Point mutations at the interface of a nanobody with a tetrahydromethanopterin synthesis protein

The surface that the nanobody covers on its target, a bacterial tetrahydromethanopterin synthesis protein, comprises the end of a helix, neighbouring β-strands and a glycine-rich loop. It offers aliphatic side chains to pack against and exposed backbone groups for hydrogen bonding. All structures and binding outcomes described here are computed; none comes from measurement.

Target sequence: MIIEVIFSTVGEDGCPNFAPMGVTWGEEELIVRPFRDTHTYRNLIATGCGVANVTDDVLLFAQSALSDPVPPHFAAGQIGSVVLRDVCYWREVVVTEVGGSATRAEILCQVVGQGWRRPFLGFSRAKGAVIEAAILATRLHLHDEGEVEAAFRSYQEIVDKTGGEQEKEAMRYLRDYVRRWAVACAH

Starting nanobody sequence: QVQLVESGGGLVQAGDSLRLSCAASGLTFKTYSMGWFRQAPGREREFVASINTVGVTSYGTDSVKGRFAISRDNAKNTMYLQMNSLKPEDTAVYYCAAIPAGYSVYEARYWGQGTQVTVSS

In silico complex, binder last:
């Protein structure tokens, strides 16, 4: 089963990194599959640890997918990494095996700590639509403009019907990004 | 109960080699960074070498780097220090240490009892 998380790592320079990713969720293990040319991969190899943050903050997901935000955070309890402050649940993990292809790693991690701060309320269609829109926004070069517009129209309808202010703000952020990308490509 | 037990020390002549071992028990070995420290009489304990959970190594000084090689065998819960081209200034008690992942080597959580290495001229 794959869980969408914000995965946090800390570089050798002490700089935290927060990246959205789907992680394979085991009982006492995780599998993460970062591309080898990412901060997540480099930090995992250098420090051997990270944090899987389960959160329902889809605005943060959208921002993390398209930029490098550093949200409020605190020190992890068992490892030299950081936990997202506005987190529902987190797992502190240690790298035990590194495999995968030359371009994409497959990193097995063992759970060494965990905690809770607030409940995850359940399924939200609006939050799901924002996650799909954020994923599409990272892959605009693989789709024609009409496909992107049709997909975003569908996602906007779901957010209008079932979303709160956070989901509406996230959709505005994503649509603004897509518009700027389309303008850049027209030149 | 966590135990780290060093072995392989002894008296050797300058230019000789020694291989130190650190056997670990009572912890999940593969989830710790492991390190070697040494302390000569009247001196502060100094960092020699470390190896993290994925096998990335670090060495304390240039004189150690290139002569010493740290390694680990997670299947045997054992860390090693291969010491080549030994010099009298390498004479010290050598300590094994276990460090939580992502921590500085100077924040080691568990320590061994030490093994004496003496290098005569």
């Amino acid at each position: 089963m794959i869980i969408e998380v914000i995965f946090s790592t800390v570089g050798e320079d002490g700089c935290p990194n927060f990246a959205p990713m789907g992680v394979t969720w085991g009982e006492e293990e995780l599998i993460v599959r970062p591309f080898r040319d990412t901060h997540t991969y480099r930090n995992l190899i250098a420090t051997g640890c990270g944090v899987a943050n389960v959160t329902d903050d889809v605005l943060l997901f959208a921002q993390s997918a398209l930029s490098d935000p550093v949200p409020p955070h605190f020190a992890a309890g068992q490892i030299g990494s950081v936990v997202l402050r506005d987190v529902c649940y987190w797992r502190e993990v240690v790298v035990t095996e590194v495999g995968g292809s030359a371009t994409r790693a497959e990193i097995l991690c063992q759970v060494v700590g965990q905690g809770w701060r607030r409940p995850f309320l359940g399924f939200s269609r609006a939050k799901g639509a924002v996650i799909e829109a954020a994923i599409l926004a990272t892959r605009l070069h693989l789709h024609d403009e009409g496909e992107v517009e049709a997909a975003f129209r569908s996602y906007q309808e779901i957010v209008d019907k079932t979303g709160g202010e956070q989901e509406k703000e996230a959709m505005r952020y994503l649509r603004d990004y897509v518009r700027r990308w389309a303008v850049a490509c027209a030149h | 109960q966590v135990q780290l037990v060093e072995s392989g020390g002894g008296l050797v002549q300058a230019g000789d080699s020694l291989r130190l071992s650190c056997a670990a028990s009572g912890l999940t070995f593969k989830t710790y960074s492991m390190g070697w420290f040494r302390q000569a009489p009247g001196r502060e304990r100094e960092f020699v070498a470390s190896i993290n959970t994925v096998g990335v190594t670090s060495y304390g000084t240039d004189s150690v780097k290139g002569r010493f090689a740290i390694s680990r065998d997670n299947a045997k819960n054992t860390m090693y220090l291969q010491m080549n081209s030994l010099k009298p200034e390498d004479t010290a008690v050598y300590y094994c240490a276990a460090i939580p992942a992502g921590y500085s080597v100077y924040e080691a959580r568990y320590w061994g009892q030490g093994t004496q290495v003496t290098v005569s001229s």

In the starting model, Lys30 of the nanobody's CDR1 rests on target Thr96, and Thr31 on target Val94, Gln110 and Val112. In CDR2, Asn52, Thr53 and Val54 span the helix end and the strand around target Val95. In CDR3, Ala101 and Gly102 form main-chain hydrogen bonds with target Gly80 and Thr47, respectively, while Tyr103 lies against the loop. Each nanobody mutant is made from, and compared with, the baseline, meaning the best design up to that point.

The mutation p.Gly102Asn adds an amide side chain to the CDR3 glycine whose backbone bonds to that of target Thr47. Predicted affinity decreases sharply, and the starting design remains the baseline. The mutant has no reliable bound pose. Glycine fits tight spaces and adopts backbone angles that are difficult for other residues, and either property may matter here.

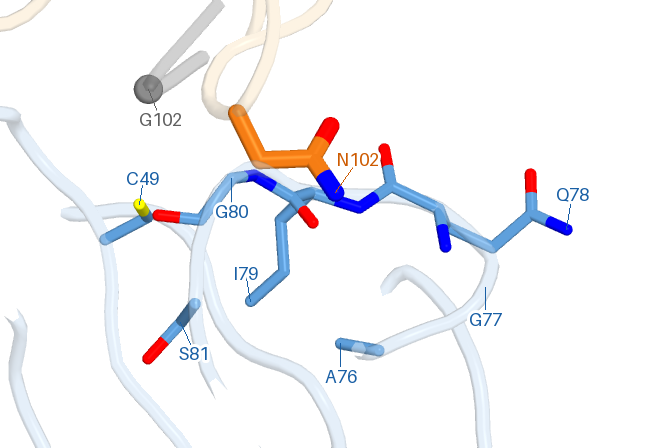
Close-up of p.Gly102Asn laid onto the baseline pose, with the old residue in gray, the new in orange and target residues, including Cys49 and Ala76 to Ser81, in blue. Only one of the repeated predictions is pictured each time, with dashes for its possible hydrogen bonds; the description keeps to bonds found in a majority of the models.

Further along CDR3, p.Arg109Tyr puts an aromatic ring in place of an arginine that only grazes target Gln78. This is predicted to be strongly deleterious and is not retained. The nanobody can no longer be placed with confidence, a loss that so marginal a contact does not explain.

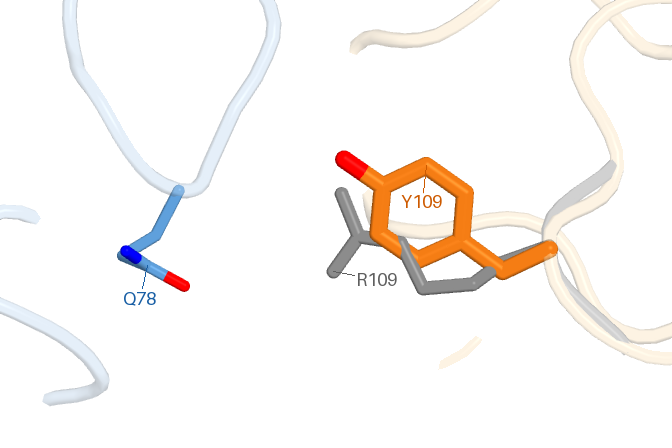
The p.Arg109Tyr mutant superposed on the baseline pose, beside target Gln78.

In CDR2, p.Val54Tyr enlarges a valine that sits against target Ile45 and Val95, between helix and strand. Predicted affinity is far lower, so valine stays. No dependable complex emerges, plausibly because a hydrophobic niche suited to valine cannot accommodate a long ring with a polar tip.

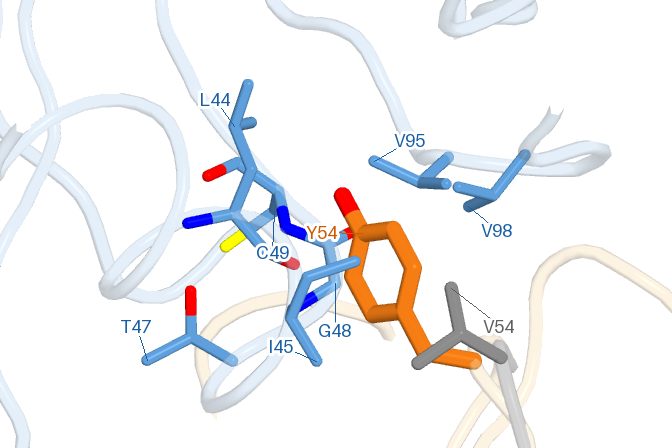
The p.Val54Tyr mutant on the baseline pose, among target Leu44, Ile45, Val95 and Val98.

With p.Gly102Arg, a long, positively charged residue replaces the glycine bonded to target Thr47. The mutation is expected to reduce affinity greatly and is discarded. The binding mode becomes uncertain, as with asparagine, which suggests that the difficulty lies in having a side chain at all.

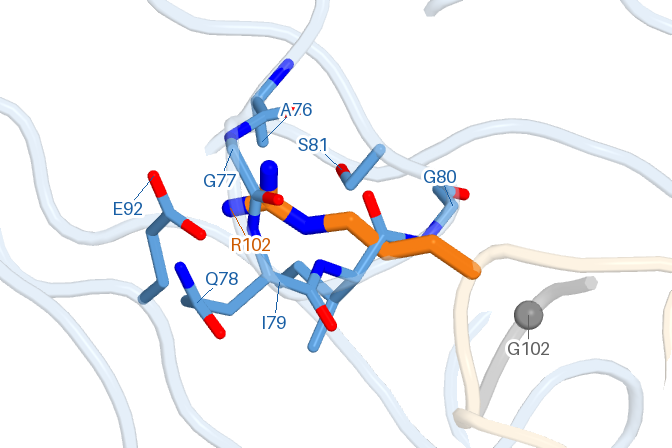
The p.Gly102Arg mutant on the baseline pose, with target Ala76 to Ser81 and Glu92.

The mutation p.Arg109Asp reverses the charge of the CDR3 residue that brushes target Gln78. It is predicted to diminish binding severely, and arginine is kept. No convincing pose is found, and again the contacts offer no explanation. Since a neutral ring and an acid fare alike, arginine may help shape CDR3 or supply a favorable charge.

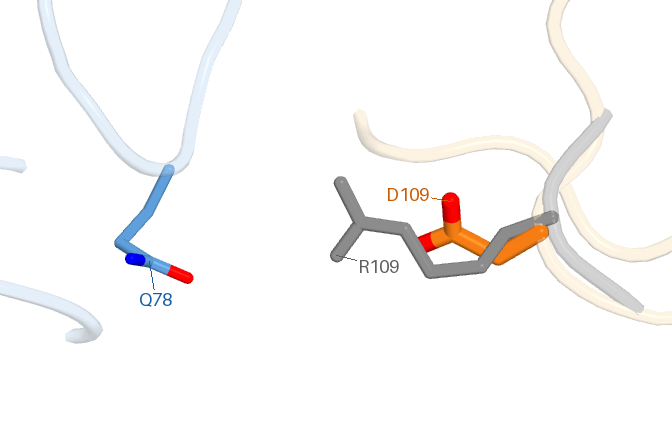
The p.Arg109Asp mutant superposed on the baseline pose, near target Gln78.

In p.Val56Arg, a CDR2 valine in only slight contact with target Ile45 gives way to a long basic residue. Predicted affinity increases, and this mutant becomes the baseline. Arg56 forms a salt bridge with Glu12 in a target loop and packs against target Ala46. The gain probably comes from reach and charge together, as the side chain can lie along the helix end while extending to a carboxylate that valine cannot engage.

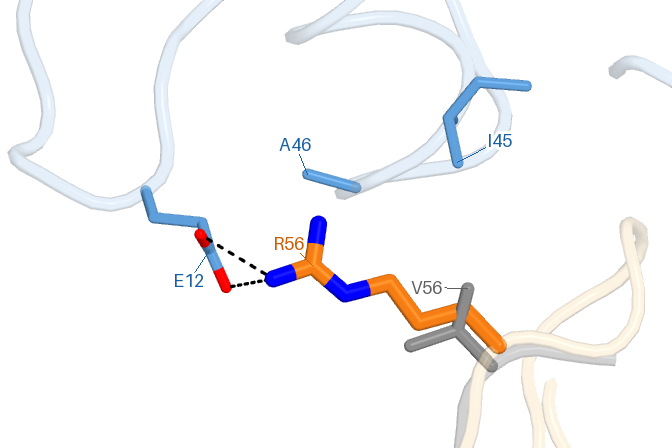
The p.Val56Arg mutation with target Glu12, Ile45 and Ala46.

On this background, p.Tyr103Gly removes the CDR3 ring that covers target Ile79 and Gly80. Predicted affinity decreases steeply, leaving the baseline unchanged. The mutant lacks a well-defined pose. A flat ring can lie close against a glycine-containing loop, and removing it probably sacrifices that packing while making CDR3 more flexible.

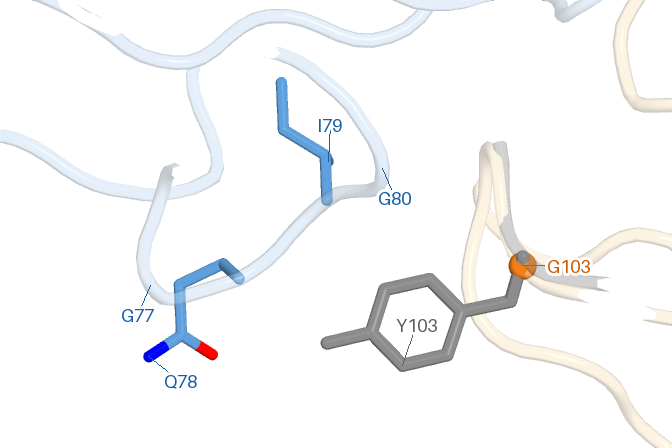
The p.Tyr103Gly mutant on the baseline pose, facing target Gly77 to Gly80.

In CDR1, p.Thr31Val exchanges a hydroxyl for a methyl group on a residue that, in the current baseline, touches target Val94 and Val112. The change is predicted to be beneficial and is carried forward alongside Arg56. Val31 keeps those neighbours and also meets target Gln110, as threonine does in the starting model. Valine has nearly the same shape as threonine, so the likely advantage is a nonpolar match to the target valines, with no hydroxyl to strip of water.

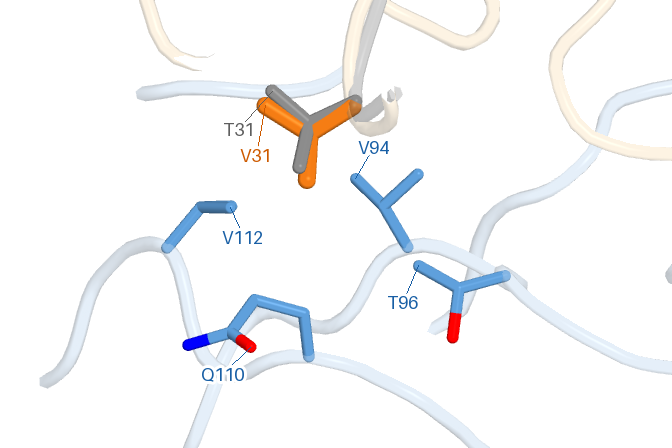
The p.Thr31Val mutation with target Val94, Thr96, Gln110 and Val112.

The mutation p.Thr53Phe replaces a CDR2 threonine that leans on target Val94 and hydrogen-bonds to the backbone of target Val95. Predicted affinity is much lower, and threonine is retained. The mutant cannot be positioned reliably. Phenylalanine has no hydroxyl to offer the strand backbone and may also be too bulky for so close an approach.

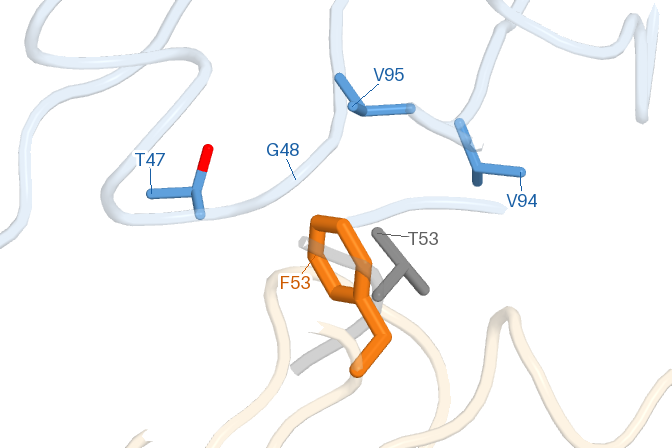
The p.Thr53Phe mutation with target Thr47, Gly48, Val94 and Val95.

With Val31 and Arg56 now present, p.Gly102Asn again alters the glycine paired with the backbone of target Thr47. It is once more predicted to be strongly deleterious and is dropped. The pose is still unresolved, so the gains in the other loops evidently do not compensate for disturbing this part of CDR3.

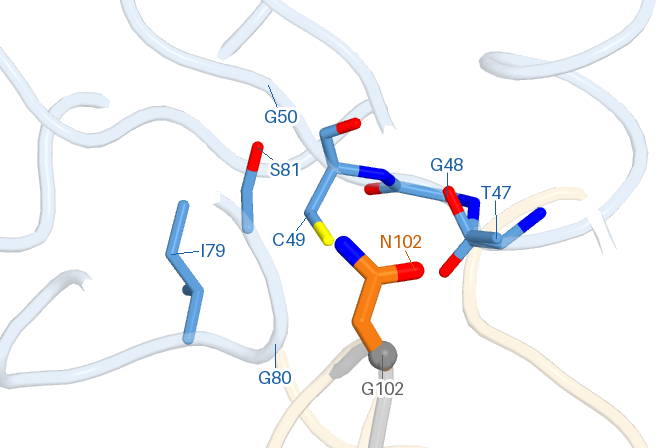
The p.Gly102Asn mutant on the current baseline pose, with target Thr47 to Gly50 and Ile79 to Ser81.

A branched hydrocarbon side chain is introduced at the same Thr47-bonded glycine by p.Gly102Leu. Predicted affinity decreases greatly, and the baseline stands. No trustworthy pose results. Because a nonpolar residue fares like the polar ones, crowding or backbone strain is a likelier cause than polarity.

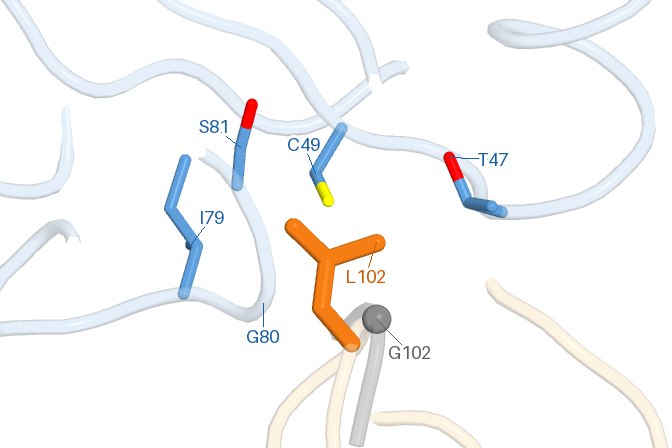
The p.Gly102Leu mutant on the baseline pose, near target Thr47, Cys49 and Ile79 to Ser81.

The mutation p.Arg56Lys changes the basic group of the CDR2 residue that pairs with target Glu12 and rests on target Ala46. It is predicted to be roughly neutral, and the baseline keeps arginine. Lysine reproduces both the salt bridge and the packing, implying that a positive charge on a long, flexible chain matters more than the guanidinium group itself.

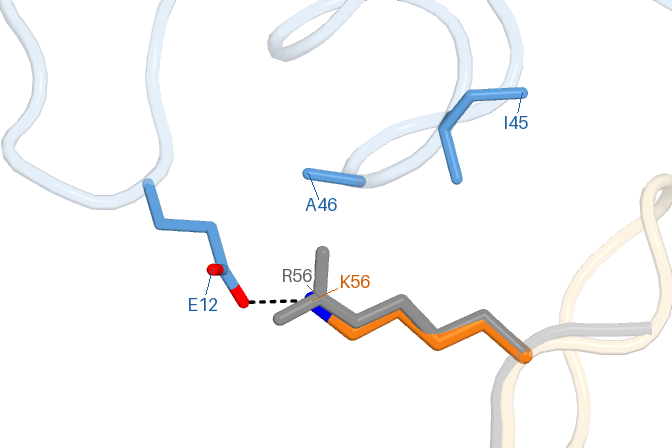
The p.Arg56Lys mutation with target Glu12, Ile45 and Ala46.

In p.Tyr103Pro, proline takes the place of the tyrosine lying over target Ile79 and Gly80. This is expected to reduce affinity drastically and is not adopted. The model settles on no clear complex. Proline stiffens a backbone whereas glycine loosens it, so their shared outcome points to the missing aromatic ring, although each could also distort the loop.

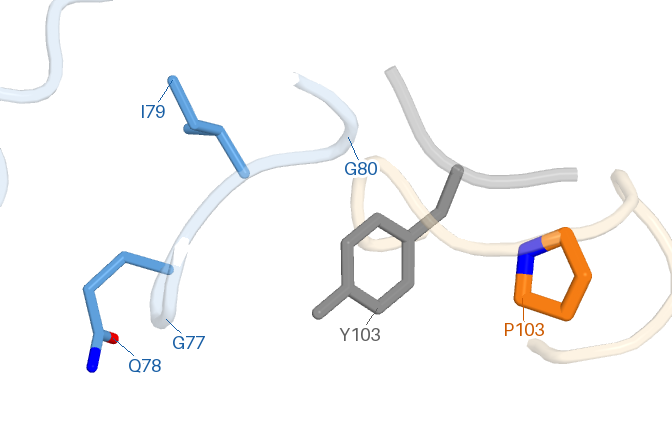
The p.Tyr103Pro mutant on the baseline pose, facing target Gly77 to Gly80.

The mutation p.Gly102Asp places a short acidic side chain where the CDR3 backbone meets target Thr47. Predicted affinity is far lower, and glycine remains. Here too the nanobody has no secure placement. Amide, basic, aliphatic and acidic residues all behave alike, consistent with a need for glycine's small size or conformational freedom.

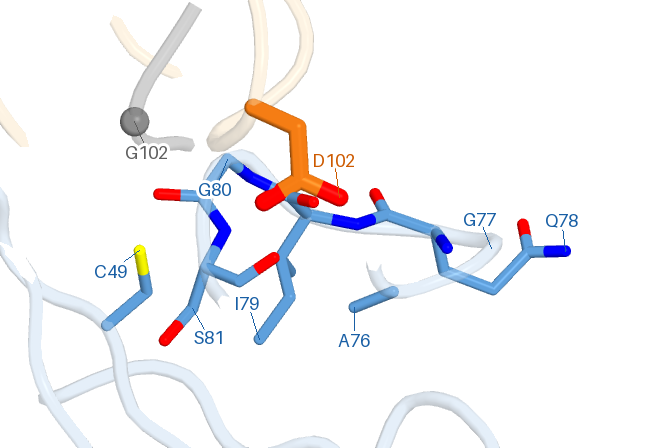
The p.Gly102Asp mutant on the baseline pose, with target Cys49 and Ala76 to Ser81.

In CDR1, p.Val31Tyr substitutes a large aromatic residue for the valine seated on target Val94, Gln110 and Val112. Predicted affinity decreases, so Val31 is kept. Tyrosine retains these contacts and extends to target Thr96, but nanobody Lys30 loses its own packing there. The ring appears to displace its neighbour, illustrating that a residue can touch more of the target without improving the interface.

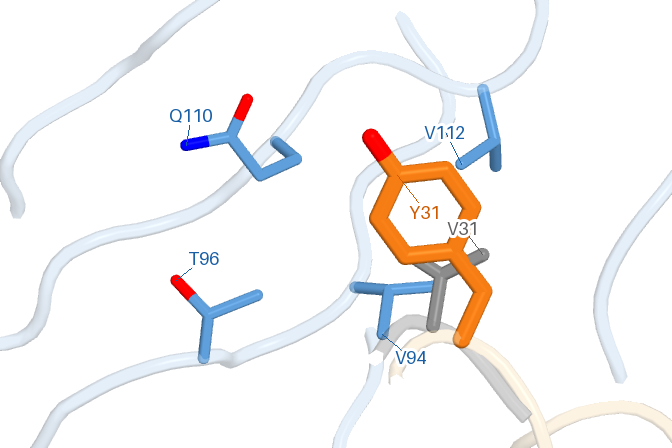
The p.Val31Tyr mutation with target Val94, Thr96, Gln110 and Val112.

With p.Asn52Tyr, a phenol replaces the CDR2 amide that hydrogen-bonds to the backbone of target Ile45 and Ala46. The mutation is predicted to diminish binding greatly and is set aside. Tyr52 merely skims Ala46, and nanobody Val54 loses contact with Ile45. Nanobody Arg56 gains a hydrogen bond to the Ala46 backbone, but this does not make up the loss. Asparagine probably caps the free carbonyls at the helix end, in a way that the much longer tyrosine cannot.

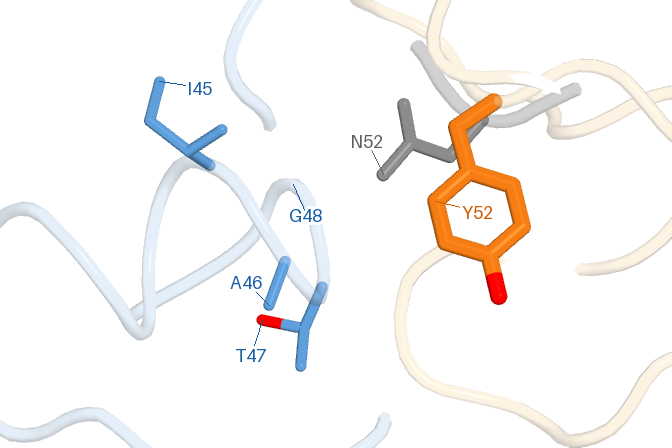
The p.Asn52Tyr mutation with target Ile45 to Gly48.

The mutation p.Val54Leu lengthens a CDR2 side chain that now nestles among target Ile45, Val95 and Val98. Predicted affinity is lower, and the baseline is unchanged. Leucine touches the same residues, yet nanobody Asn52 loses its hydrogen bonds to target Ile45 and Ala46, and nanobody Gly102 its bond to target Thr47. The extra bulk probably props the nanobody away from the helix, in keeping with the more severe result for tyrosine at this position.

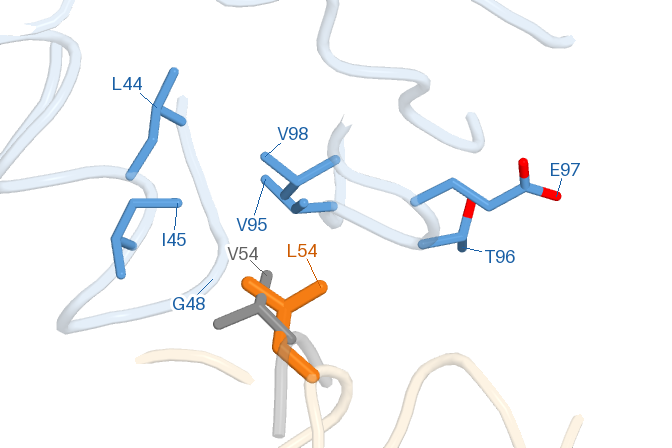
The p.Val54Leu mutation with target Leu44, Ile45, Gly48 and Val95 to Val98.

In p.Thr53Gln, a longer polar residue replaces the threonine that contacts target Val94 and bonds to the backbone of target Val95. Predicted affinity decreases sharply, and the mutation is not kept. Gln53 still packs against Val94, but the hydrogen bond is gone. Taken with the phenylalanine result, this suggests that the strand calls for a hydrogen-bonding group on a short side chain, and that polarity alone is insufficient.

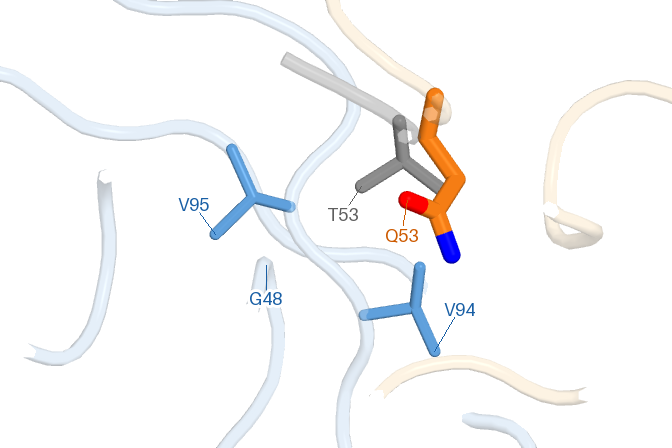
The p.Thr53Gln mutation with target Gly48, Val94 and Val95.

The best design overall combines p.Thr31Val and p.Val56Arg. Its predicted affinity is far higher than that of the starting nanobody, and its interface is modelled with moderate confidence.

Final nanobody sequence: QVQLVESGGGLVQAGDSLRLSCAASGLTFKVYSMGWFRQAPGREREFVASINTVGRTSYGTDSVKGRFAISRDNAKNTMYLQMNSLKPEDTAVYYCAAIPAGYSVYEARYWGQGTQVTVSS

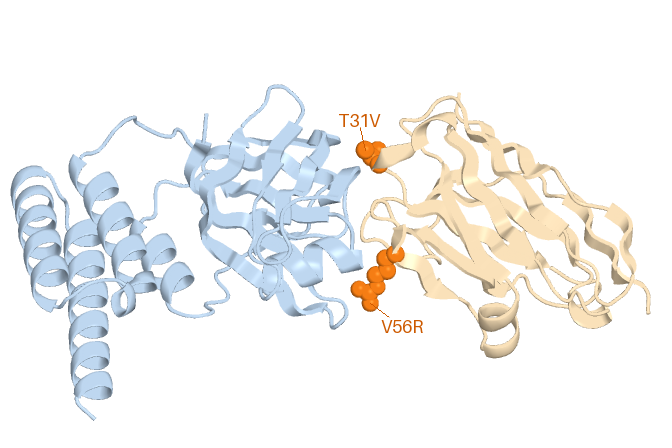
The whole final complex, with the target in pale blue, the nanobody in pale orange and the side chains of Val31 and Arg56 as orange spheres.

Against this surface, the predictions favor a binder that lies close to the target backbone through small residues. Asn52 bonds to the helix end at target Ile45 and Ala46, Thr53 to the strand at target Val95, and Gly102 to target Thr47. Ala101, which is not varied here, bonds to target Gly80 and packs against target Cys49 and Val94. Around this core, compact hydrophobic side chains are preferred, with valine at binder position 31 over target Val94, Gln110 and Val112, and at position 54 among target Ile45, Val95 and Val98. Binder Lys30 adds packing on target Thr96, and the aromatic Tyr103 covers target Ile79 and Gly80. Binder position 56 is best served by a long cationic residue, either arginine or lysine, that reaches target Glu12.

The predictions disfavor adding a side chain at binder position 102, enlarging the residues at 31, 52, 53 or 54, and removing the ring at 103. They also favor keeping Arg109, for reasons its contacts do not reveal. The predicted gains come from matching a nonpolar patch without adding bulk and from reaching a nearby charge, while leaving the hydrogen bonds to the target backbone undisturbed.